# Fitting an antibody to a helix-turn-helix surface

A surface that mixes polar and nonpolar groups poses a double problem. A binder must cover the exposed aromatic rings, yet replace the hydrogen bonds to water that it strips from hydroxyls, amides and basic side chains nearby. Here an antibody Fv meets such a site on a YdaS family helix-turn-helix protein from Burkholderiaceae.

Target: MKLADYLASNRISQTSLATFLGVTQGRVWQWLNGEPVTPKHCPRIEMWSNRQVRCEELNDTVDWSVLRSQDAGQANEISAGV

Starting Fv: VH: QVHLVQSGSELKKPGASVKVSCKASGYTLTNSVIKWVRQAPGQGLEWMGWIEAEFGDSAYAQGFTGRFVFSLDTSVDTAFLEISSLKTEDTGIYYCATLIYIYRPGGPPDGEIFDVWGRGTLVTVSS VL: QSVLTQPPSASGTPGQSVNISCSGSSSNIGALDVYWYQQLPGTAPKLLIYRDDERPSGVPDRFSGSKSDTSASLAISGLRSEDEADYYCATEDTKIPAFLFGGGTKLTVL

The two are predicted to dock like this:
Amino acid sequence: MKLADYLASNRISQTSLATFLGVTQGRVWQWLNGEPVTPKHCPRIEMWSNRQVRCEELNDTVDWSVLRSQDAGQANEISAGV
Amino acid sequence: QVHLVQSGSELKKPGASVKVSCKASGYTLTNSVIKWVRQAPGQGLEWMGWIEAEFGDSAYAQGFTGRFVFSLDTSVDTAFLEISSLKTEDTGIYYCATLIYIYRPGGPPDGEIFDVWGRGTLVTVSS
Amino acid sequence: QSVLTQPPSASGTPGQSVNISCSGSSSNIGALDVYWYQQLPGTAPKLLIYRDDERPSGVPDRFSGSKSDTSASLAISGLRSEDEADYYCATEDTKIPAFLFGGGTKLTVL
Repeated sequence: MKLADYLASNRISQTSLATFLGVTQGRVWQWLNGEPVTPKHCPRIEMWSNRQVRCEELNDTVDWSVLRSQDAGQANEISAGV
Repeated sequence: QVHLVQSGSELKKPGASVKVSCKASGYTLTNSVIKWVRQAPGQGLEWMGWIEAEFGDSAYAQGFTGRFVFSLDTSVDTAFLEISSLKTEDTGIYYCATLIYIYRPGGPPDGEIFDVWGRGTLVTVSS
Repeated sequence: QSVLTQPPSASGTPGQSVNISCSGSSSNIGALDVYWYQQLPGTAPKLLIYRDDERPSGVPDRFSGSKSDTSASLAISGLRSEDEADYYCATEDTKIPAFLFGGGTKLTVL
């Protein structure tokens, strides 16, 4: 899901997201208008959105595959650790 | 509930330094952006810049990139503004401010935003 | 760089309505949220309006905000003597990493 669509469908303002991340509204506006999201914020947005918005959608200039391989392995480990 | 408590008035001579403190009370500075605002006597509000509490990033408005330094001590939830080489035109009230996001379970996800300001610190620079 | 333009003064009598304008550009008012602040004499600014037209809890509904194109307006209905203050519009900017304040409007209640 695109970040803009997530905000719209959940009635979340740009300022609410900006405040959650500790960034400016102008920064969030840039992200919604074609700027790749800063890599350090991408995992926080993915988790905050309950994985509806993915790091690959937020910033396609970074290789996120390590998080996806670990997620598959972590799913097995999490089941074992419960 | 949430307050920003600023340090008291300062009387300084040109060339001296001053350090203004801004302590958060009733709230931790985690995920906060602390803005600094100057108001010269009889003048309007002037944004100086901000410091981000979680990652320690700072941004300074043009005209504030030299003698002005923002810093943070998260162990005591306090932001600082230091001004070096004070000039008479630095005379004014210096405010710290932040936005606070309050989420309530079962309510809208965008929550309620609070804008919190310190009462200001008067810095007077005169010979 | 663009500066938010406000009239330097406004006036009204108790019970009247007044409007305070704020003119900006497509990179600030035209794209991003507008804030309005009240500053009573000798006090810190207080937020009246955020997201163009929303009020924080505790701000009376006689304060209202609106925005059209690159201009914003603060309306104060049922004017009271305690409304005598300086009023500032503010917004961020899509091109400059700044929080822009207007020059302020001194409201006098006669």

All structures and binding outcomes here come from computation, not measurement. Numbering runs sequentially along each chain rather than by an antibody scheme. Binder residues are marked VH or VL, and unmarked residues belong to the target. Each design is built on, and compared with, the best so far, called the incumbent.

At the start, VH faces the basic K40 and R44 and the helix bearing T15, S16 and T19. VL mainly meets the helix containing Q25 and W29.

## Design 1: VH P109F + VL L32R

Judged against the incumbent, this variant's predicted hold on the target is looser. In CDR-H3, VH F109 rests on I12, where proline only grazed N10. In CDR-L1, however, VL R32 gives up leucine's packing against Q25 and W29. The pose shifts, and the salt bridges to K40 and R44 break. These losses may outweigh the new hydrophobic contact.

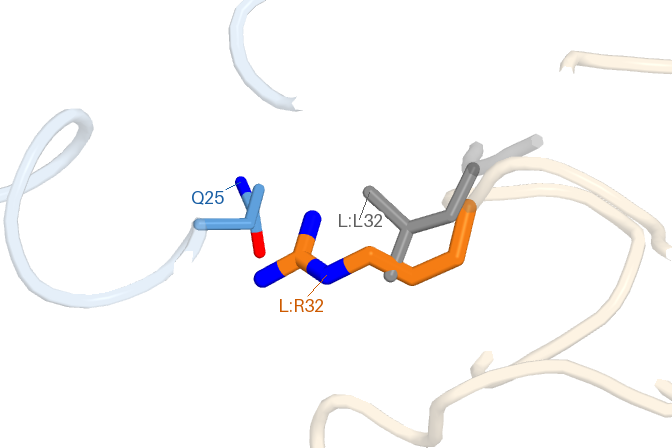
VL L32R near Q25, with the old binder laid onto the new pose; close-ups show old side chains gray, new ones orange and target residues blue. In every panel, a dashed line is a polar contact in that particular model; the discussion ignores those that don't recur across predictions.

## Design 2: VL L32T + VL Y35H

This pair appears strongly detrimental to predicted binding. VL L32 had covered Q25 and W29, while VL Y35 brushed T15. Both replacements are smaller and more polar, which could weaken the fit of CDR-L1, but the variant cannot be placed reliably, so its contacts are unknown.

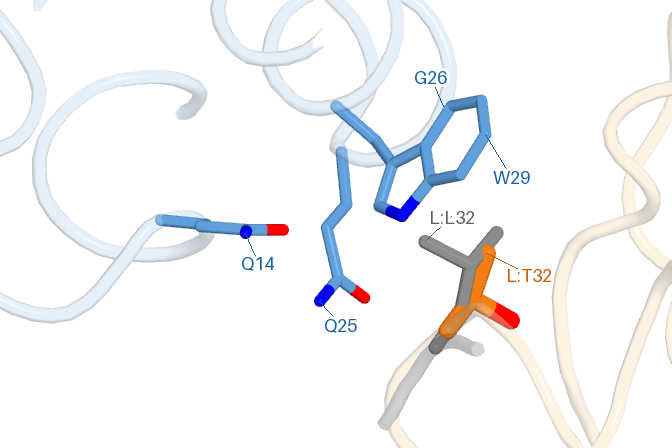
VL L32T, laid onto the earlier design's pose, near Q14, Q25, G26 and W29.

## Design 3: VH D57G + VL L32A

Predicted affinity for this variant goes down sharply. Glycine removes the CDR-H2 carboxylate that paired with K40, and alanine removes most of the side chain that lay against Q25 and W29. No dependable pose emerges, and either truncation could be responsible.

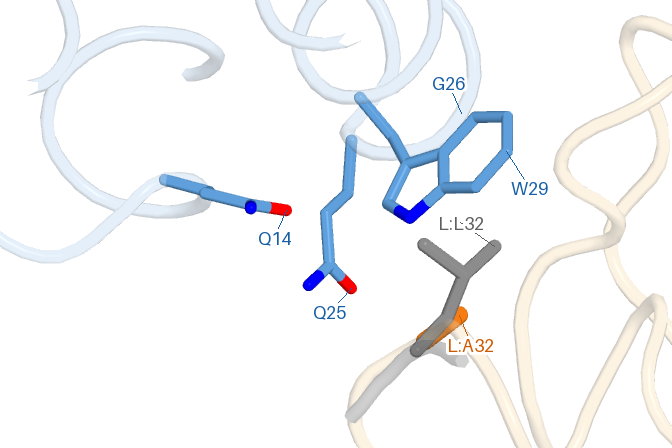
VL L32A, superimposed on the earlier design's pose, near Q25 and W29.

## Design 4: VL D93L + VL T94S

The modelled hold is looser than the incumbent's. In CDR-L3, VL L93 skims G26 as aspartate did, and VL S94 keeps threonine's packing on W29 and its backbone hydrogen bond to Q30. The backbone of VL K95 even gains a bond to Q30. The contacts do not explain the decline.

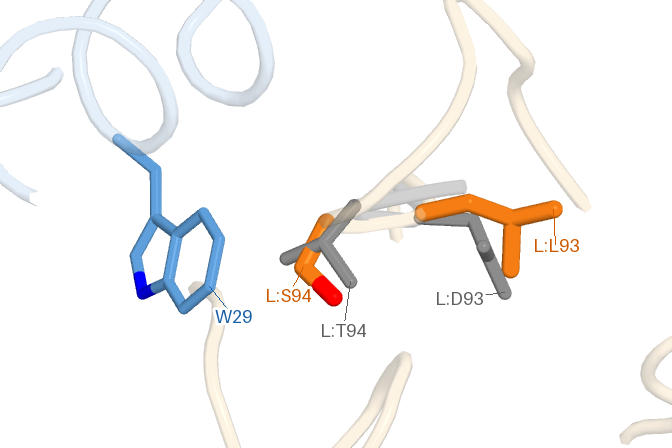
VL D93L + VL T94S beside W29.

## Design 5: VH N31R + VH G56D

These changes appear beneficial to predicted binding, and both enter the new incumbent. In CDR-H1, VH N31 had hydrogen-bonded to R44. VH R31 instead packs against it, bringing like charges together. Arginines can associate through their flat guanidinium groups, especially with acids nearby to offset the repulsion. VH position 56 has no lasting target contact before or after, though its new negative charge might help indirectly. Neither change can be credited alone.

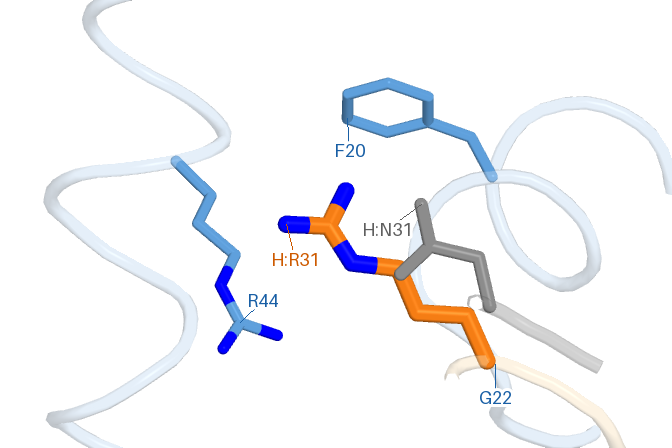
VH N31R with F20, G22 and R44.

## Design 6: VH R31I + VL L32P + VL R51Y

Predicted affinity goes down. VH I31 only skirts L21, G22 and R44, losing arginine's packing, while VL P32 leaves W29 and scarcely reaches Q25. In CDR-L2, VL Y51 lies against S13 as arginine did. VL D33 also loses its hydrogen bonding to Q25, perhaps because the adjacent proline restricts the loop's backbone.

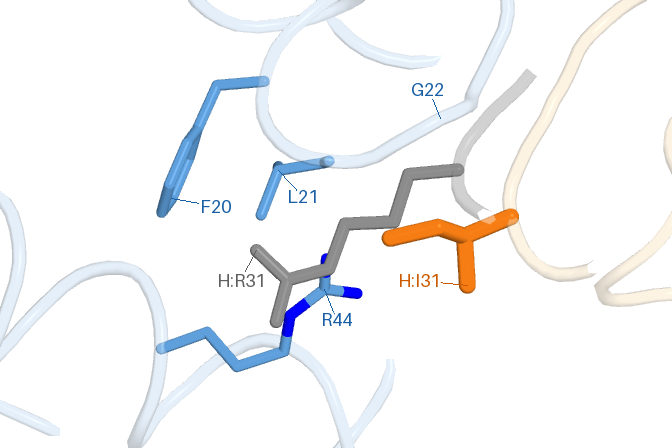
VH R31I with F20, L21, G22 and R44.

## Design 7: VH R31E + VL T94D

Against the incumbent, this variant is expected to hold the target more loosely. VH E31 forms salt bridges with K40 and R44, but the pose moves, VH E54 loses its own bridge to R44, and VH F55 leaves K40 and H41. VL D94 meanwhile slips from W29 and loses the bond to Q30. An attractive new charge pair need not give a net gain.

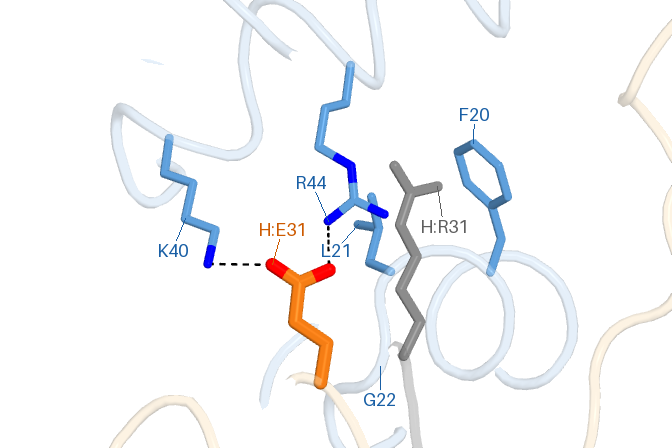
VH R31E with F20, L21, G22, K40 and R44.

## Design 8: VH R31E + VL D33F

The combination appears highly detrimental to modelled binding. In CDR-L1, VL D33 had hydrogen-bonded to T15 and Q25. A phenyl ring cannot do that, and settles against S13 instead. In the altered pose, VH E31 makes only glancing contact with K40 and R44, and VH E54 again loses R44. Removing the VL hydrogen bonds plausibly contributes to the size of the drop.

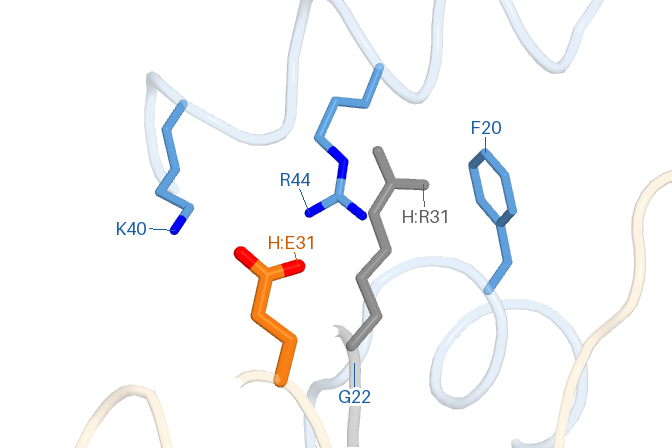
VH R31E with F20, G22, K40 and R44.

## Design 9: VH V33M + VL L32V

Computed affinity falls. In CDR-H1, VH M33 retains valine's packing on V23 and T24 and extends to G22. VL V32 still meets Q25 and W29. The shorter, beta-branched side chain may fit there less snugly than leucine, but the contacts alone reveal no cause.

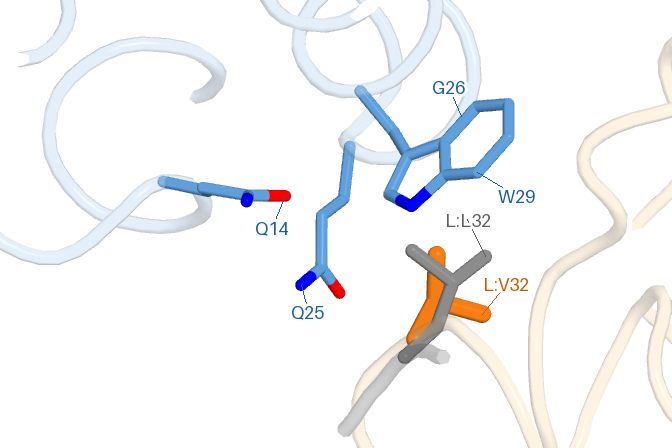
VL L32V with Q14, Q25, G26 and W29.

## Design 10: VH S32N + VH F114K

Judged against the incumbent, the predicted hold is firmer, so both changes are carried forward. VH N32 brushes G22 just as serine did, and VH position 114, in CDR-H3, makes no persistent target contact in either form. VH R31 gains packing on L21. The benefit may be indirect, perhaps through loop shape.

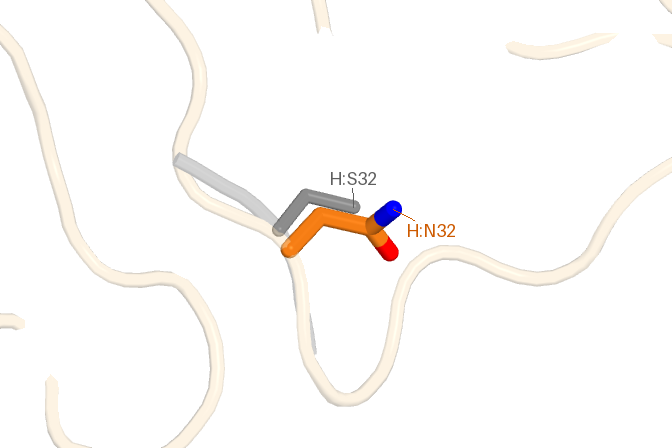
VH S32N, with no target residue close enough to draw.

## Design 11: VH E54Y + VL T94G

The pair appears inconsequential for predicted binding, and the incumbent stays. VH Y54 gives up the CDR-H2 salt bridge to R44 and finds no stable partner. VL G94 loses the packing on W29 but keeps its backbone bond to Q30, which needs no side chain. Either the lost contacts are worth little, or a new hydrogen bond from VH R31 to the backbone of L21 compensates.

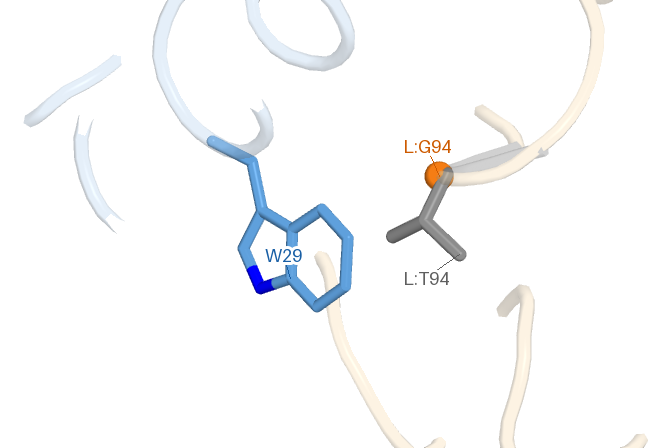
VL T94G beside W29.

## Design 12: VH R31N + VL E92F

Predicted affinity drops steeply. VH R31 had bonded to the backbone of F20 and packed against L21 and R44, whereas asparagine makes only light contact. In CDR-L3, VL E92 had hydrogen-bonded to the backbone of Q25 and G26, whereas phenylalanine merely leans on G26. These target residues begin a helix, where unpaired backbone NH groups typically welcome a carboxylate, so that loss is probably costly.

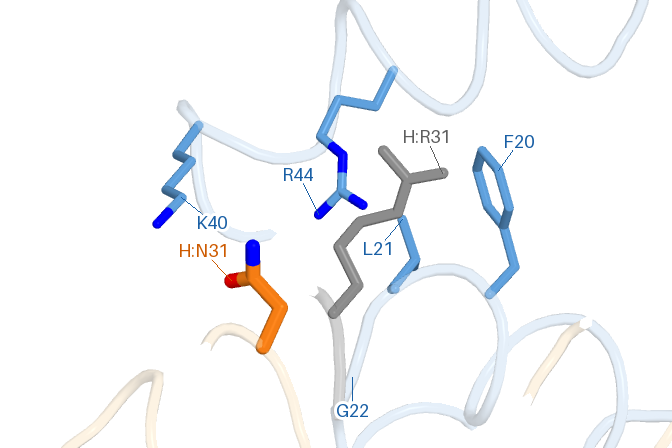
VH R31N with F20, L21, G22, K40 and R44.

## Design 13: VH Y101F + VL E92D + VL T94L

The modelled hold is far looser than the incumbent's. In CDR-H3, VH F101 keeps S16 and T19 but loses F20. VL D92 still bonds to the backbone of Q25, though no longer to G26. VL L94 preserves threonine's contacts and adds packing on G26. Aspartate is one methylene shorter than glutamate, so reach may matter as well as charge, although the other changes cloud that inference.

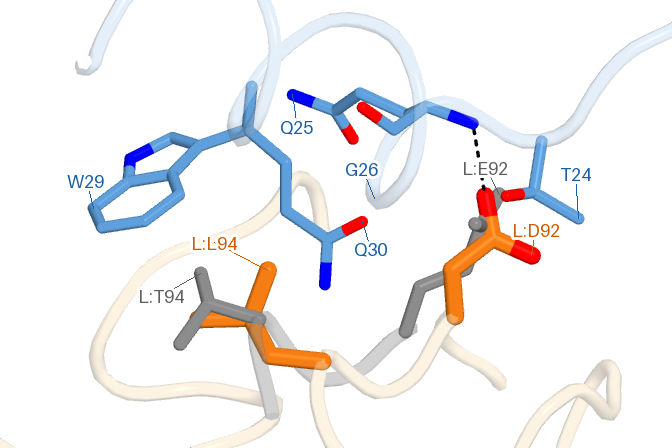
VL E92D + VL T94L with T24, Q25, G26, W29 and Q30.

## Design 14: VH V33T + VL L32V

These changes appear severely detrimental to computed binding. VH T33 retains G22 but loses valine's packing on V23 and T24. VL V32 keeps Q25 and this time loses W29. Threonine resembles valine in shape, but exchanging a methyl for a hydroxyl may be unfavorable so close to the target's loop.

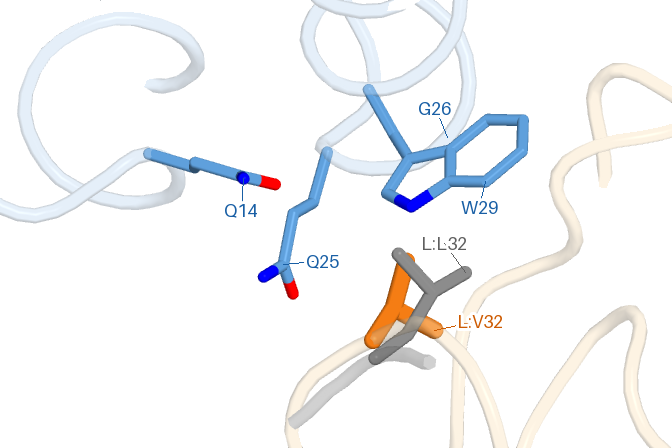
VL L32V alongside Q14, Q25, G26 and W29.

## Design 15: VH R31E + VH E52D

Expected affinity goes down. VH E31 forms a salt bridge with R44 but gives up arginine's contacts with F20 and L21. In CDR-H2, VH D52 grazes G22, where glutamate also grazed V23. VH D56 gains a bridge to K40, while VH E54 loses R44 and VH F55 leaves K40. The added acid seems to reshuffle existing interactions more than reinforce them.

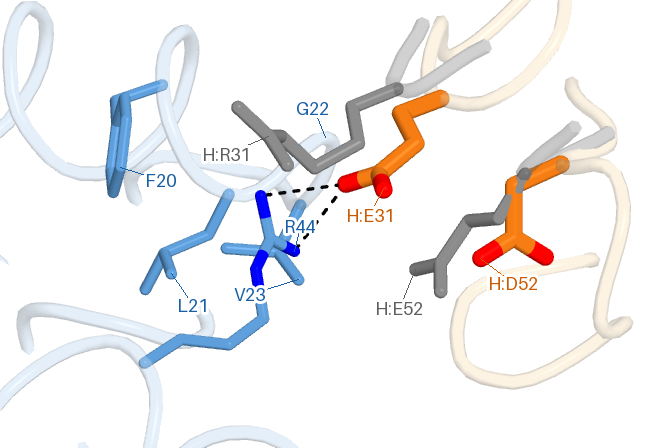
VH R31E + VH E52D with F20, L21, G22, V23 and R44.

## Design 16: VH R31M + VH E54Y

Relative to the incumbent, the predicted hold is looser. VH M31 has only faint contacts and lacks arginine's bond to the backbone of F20. VH Y54 rests against R44 in place of the salt bridge. Since VH E54Y is tolerated in design 11, suspicion falls on methionine, which offers length without a guanidinium group, although the comparison does not isolate it.

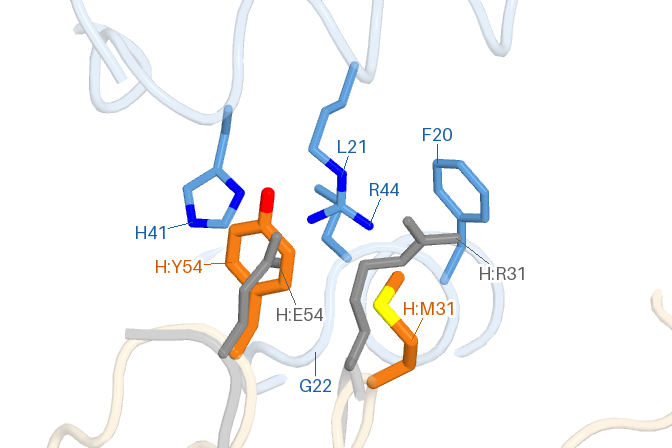
VH R31M + VH E54Y with F20, L21, G22, H41 and R44.

## Design 17: VH T28S + VH Y103F + VL Y50N

The trio appears beneficial to predicted binding and is carried forward. None of the old residues engaged the target consistently. Now VH F103, in CDR-H3, packs against F20, and the framework residue VL N50 brushes T15, while VH S28 stays out of contact. Nearby, VH Y101 hydrogen-bonds to W48, VH P108 rests on W48, and VH P109 meets N10. Closer engagement of this aromatic patch may outweigh the losses, which include hydrogen bonds from VL D33 to Q25 and VL T94 to Q30. The credit belongs to the changes as a set.

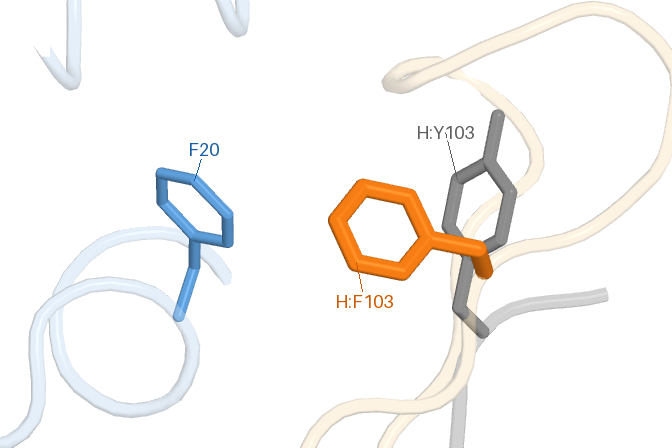
VH Y103F beside F20.

## Design 18: VH W50F + VH F103L + VL Y35L

Predicted affinity declines. In CDR-H2, VH F50 preserves tryptophan's contact with T24, but VH L103 no longer reaches F20. In the incumbent, VL Y35 packs against T15 and hydrogen-bonds to T15 and Q25. Leucine, shorter and without a hydroxyl, does neither. Hydrophobicity alone seems a poor substitute for the reach of these rings.

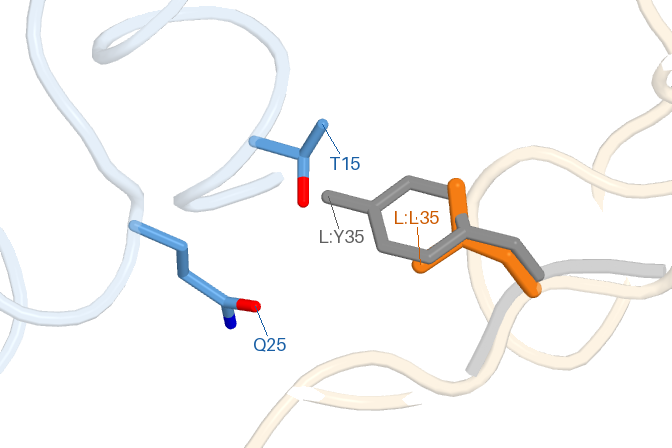
VL Y35L with T15 and Q25.

## What this target wants

The best overall is design 17, predicted to bind far better than the start and modelled with a confident interface. It carries VH T28S + N31R + S32N + G56D + Y103F + F114K, together with VL Y50N.

Final Fv: VH: QVHLVQSGSELKKPGASVKVSCKASGYSLTRNVIKWVRQAPGQGLEWMGWIEAEFDDSAYAQGFTGRFVFSLDTSVDTAFLEISSLKTEDTGIYYCATLIYIFRPGGPPDGEIKDVWGRGTLVTVSS VL: QSVLTQPPSASGTPGQSVNISCSGSSSNIGALDVYWYQQLPGTAPKLLINRDDERPSGVPDRFSGSKSDTSASLAISGLRSEDEADYYCATEDTKIPAFLFGGGTKLTVL

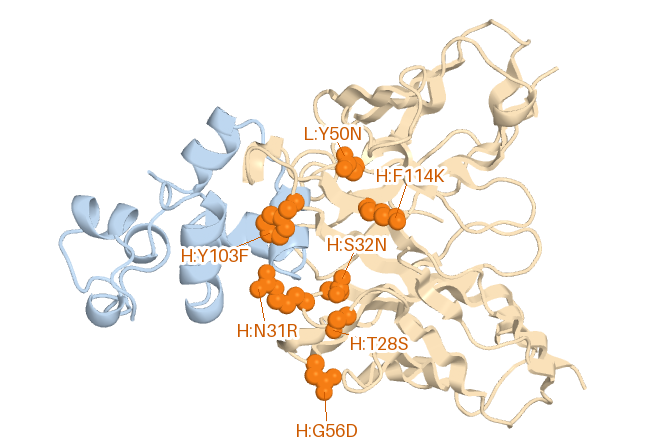
The final complex, with the target pale blue, the binder pale orange and side chains that differ from the start as orange spheres.

Because every design combines changes, preferences at single positions remain inferences. Around T15, Q25 and W29, the predictions favor precisely placed polar groups beside nonpolar packing. VL E92 supplies a carboxylate long enough to reach the backbone of Q25 and G26, VL D33 and VL Y35 hydrogen-bond to T15 and Q25, and VL L32 covers Q25 and W29. Every design that replaces one of these fares worse, even when the change looks conservative.

On the VH side, the predictions favor a small nonpolar VH V33 against the loop at V23, and aromatic VH Y101 and VH F103 against F20, supported by VH P108 on W48 and VH P109 on N10 and I12. Beside R44 they favor VH R31, despite its charge. The side chains of VH E54 and VL T94 seem more negotiable, at least when changed together.

The predictions argue against shortening the central VL side chains, exchanging their hydrogen-bonding groups for hydrophobic bulk, or placing an acid at VH position 31 simply because the target is basic there.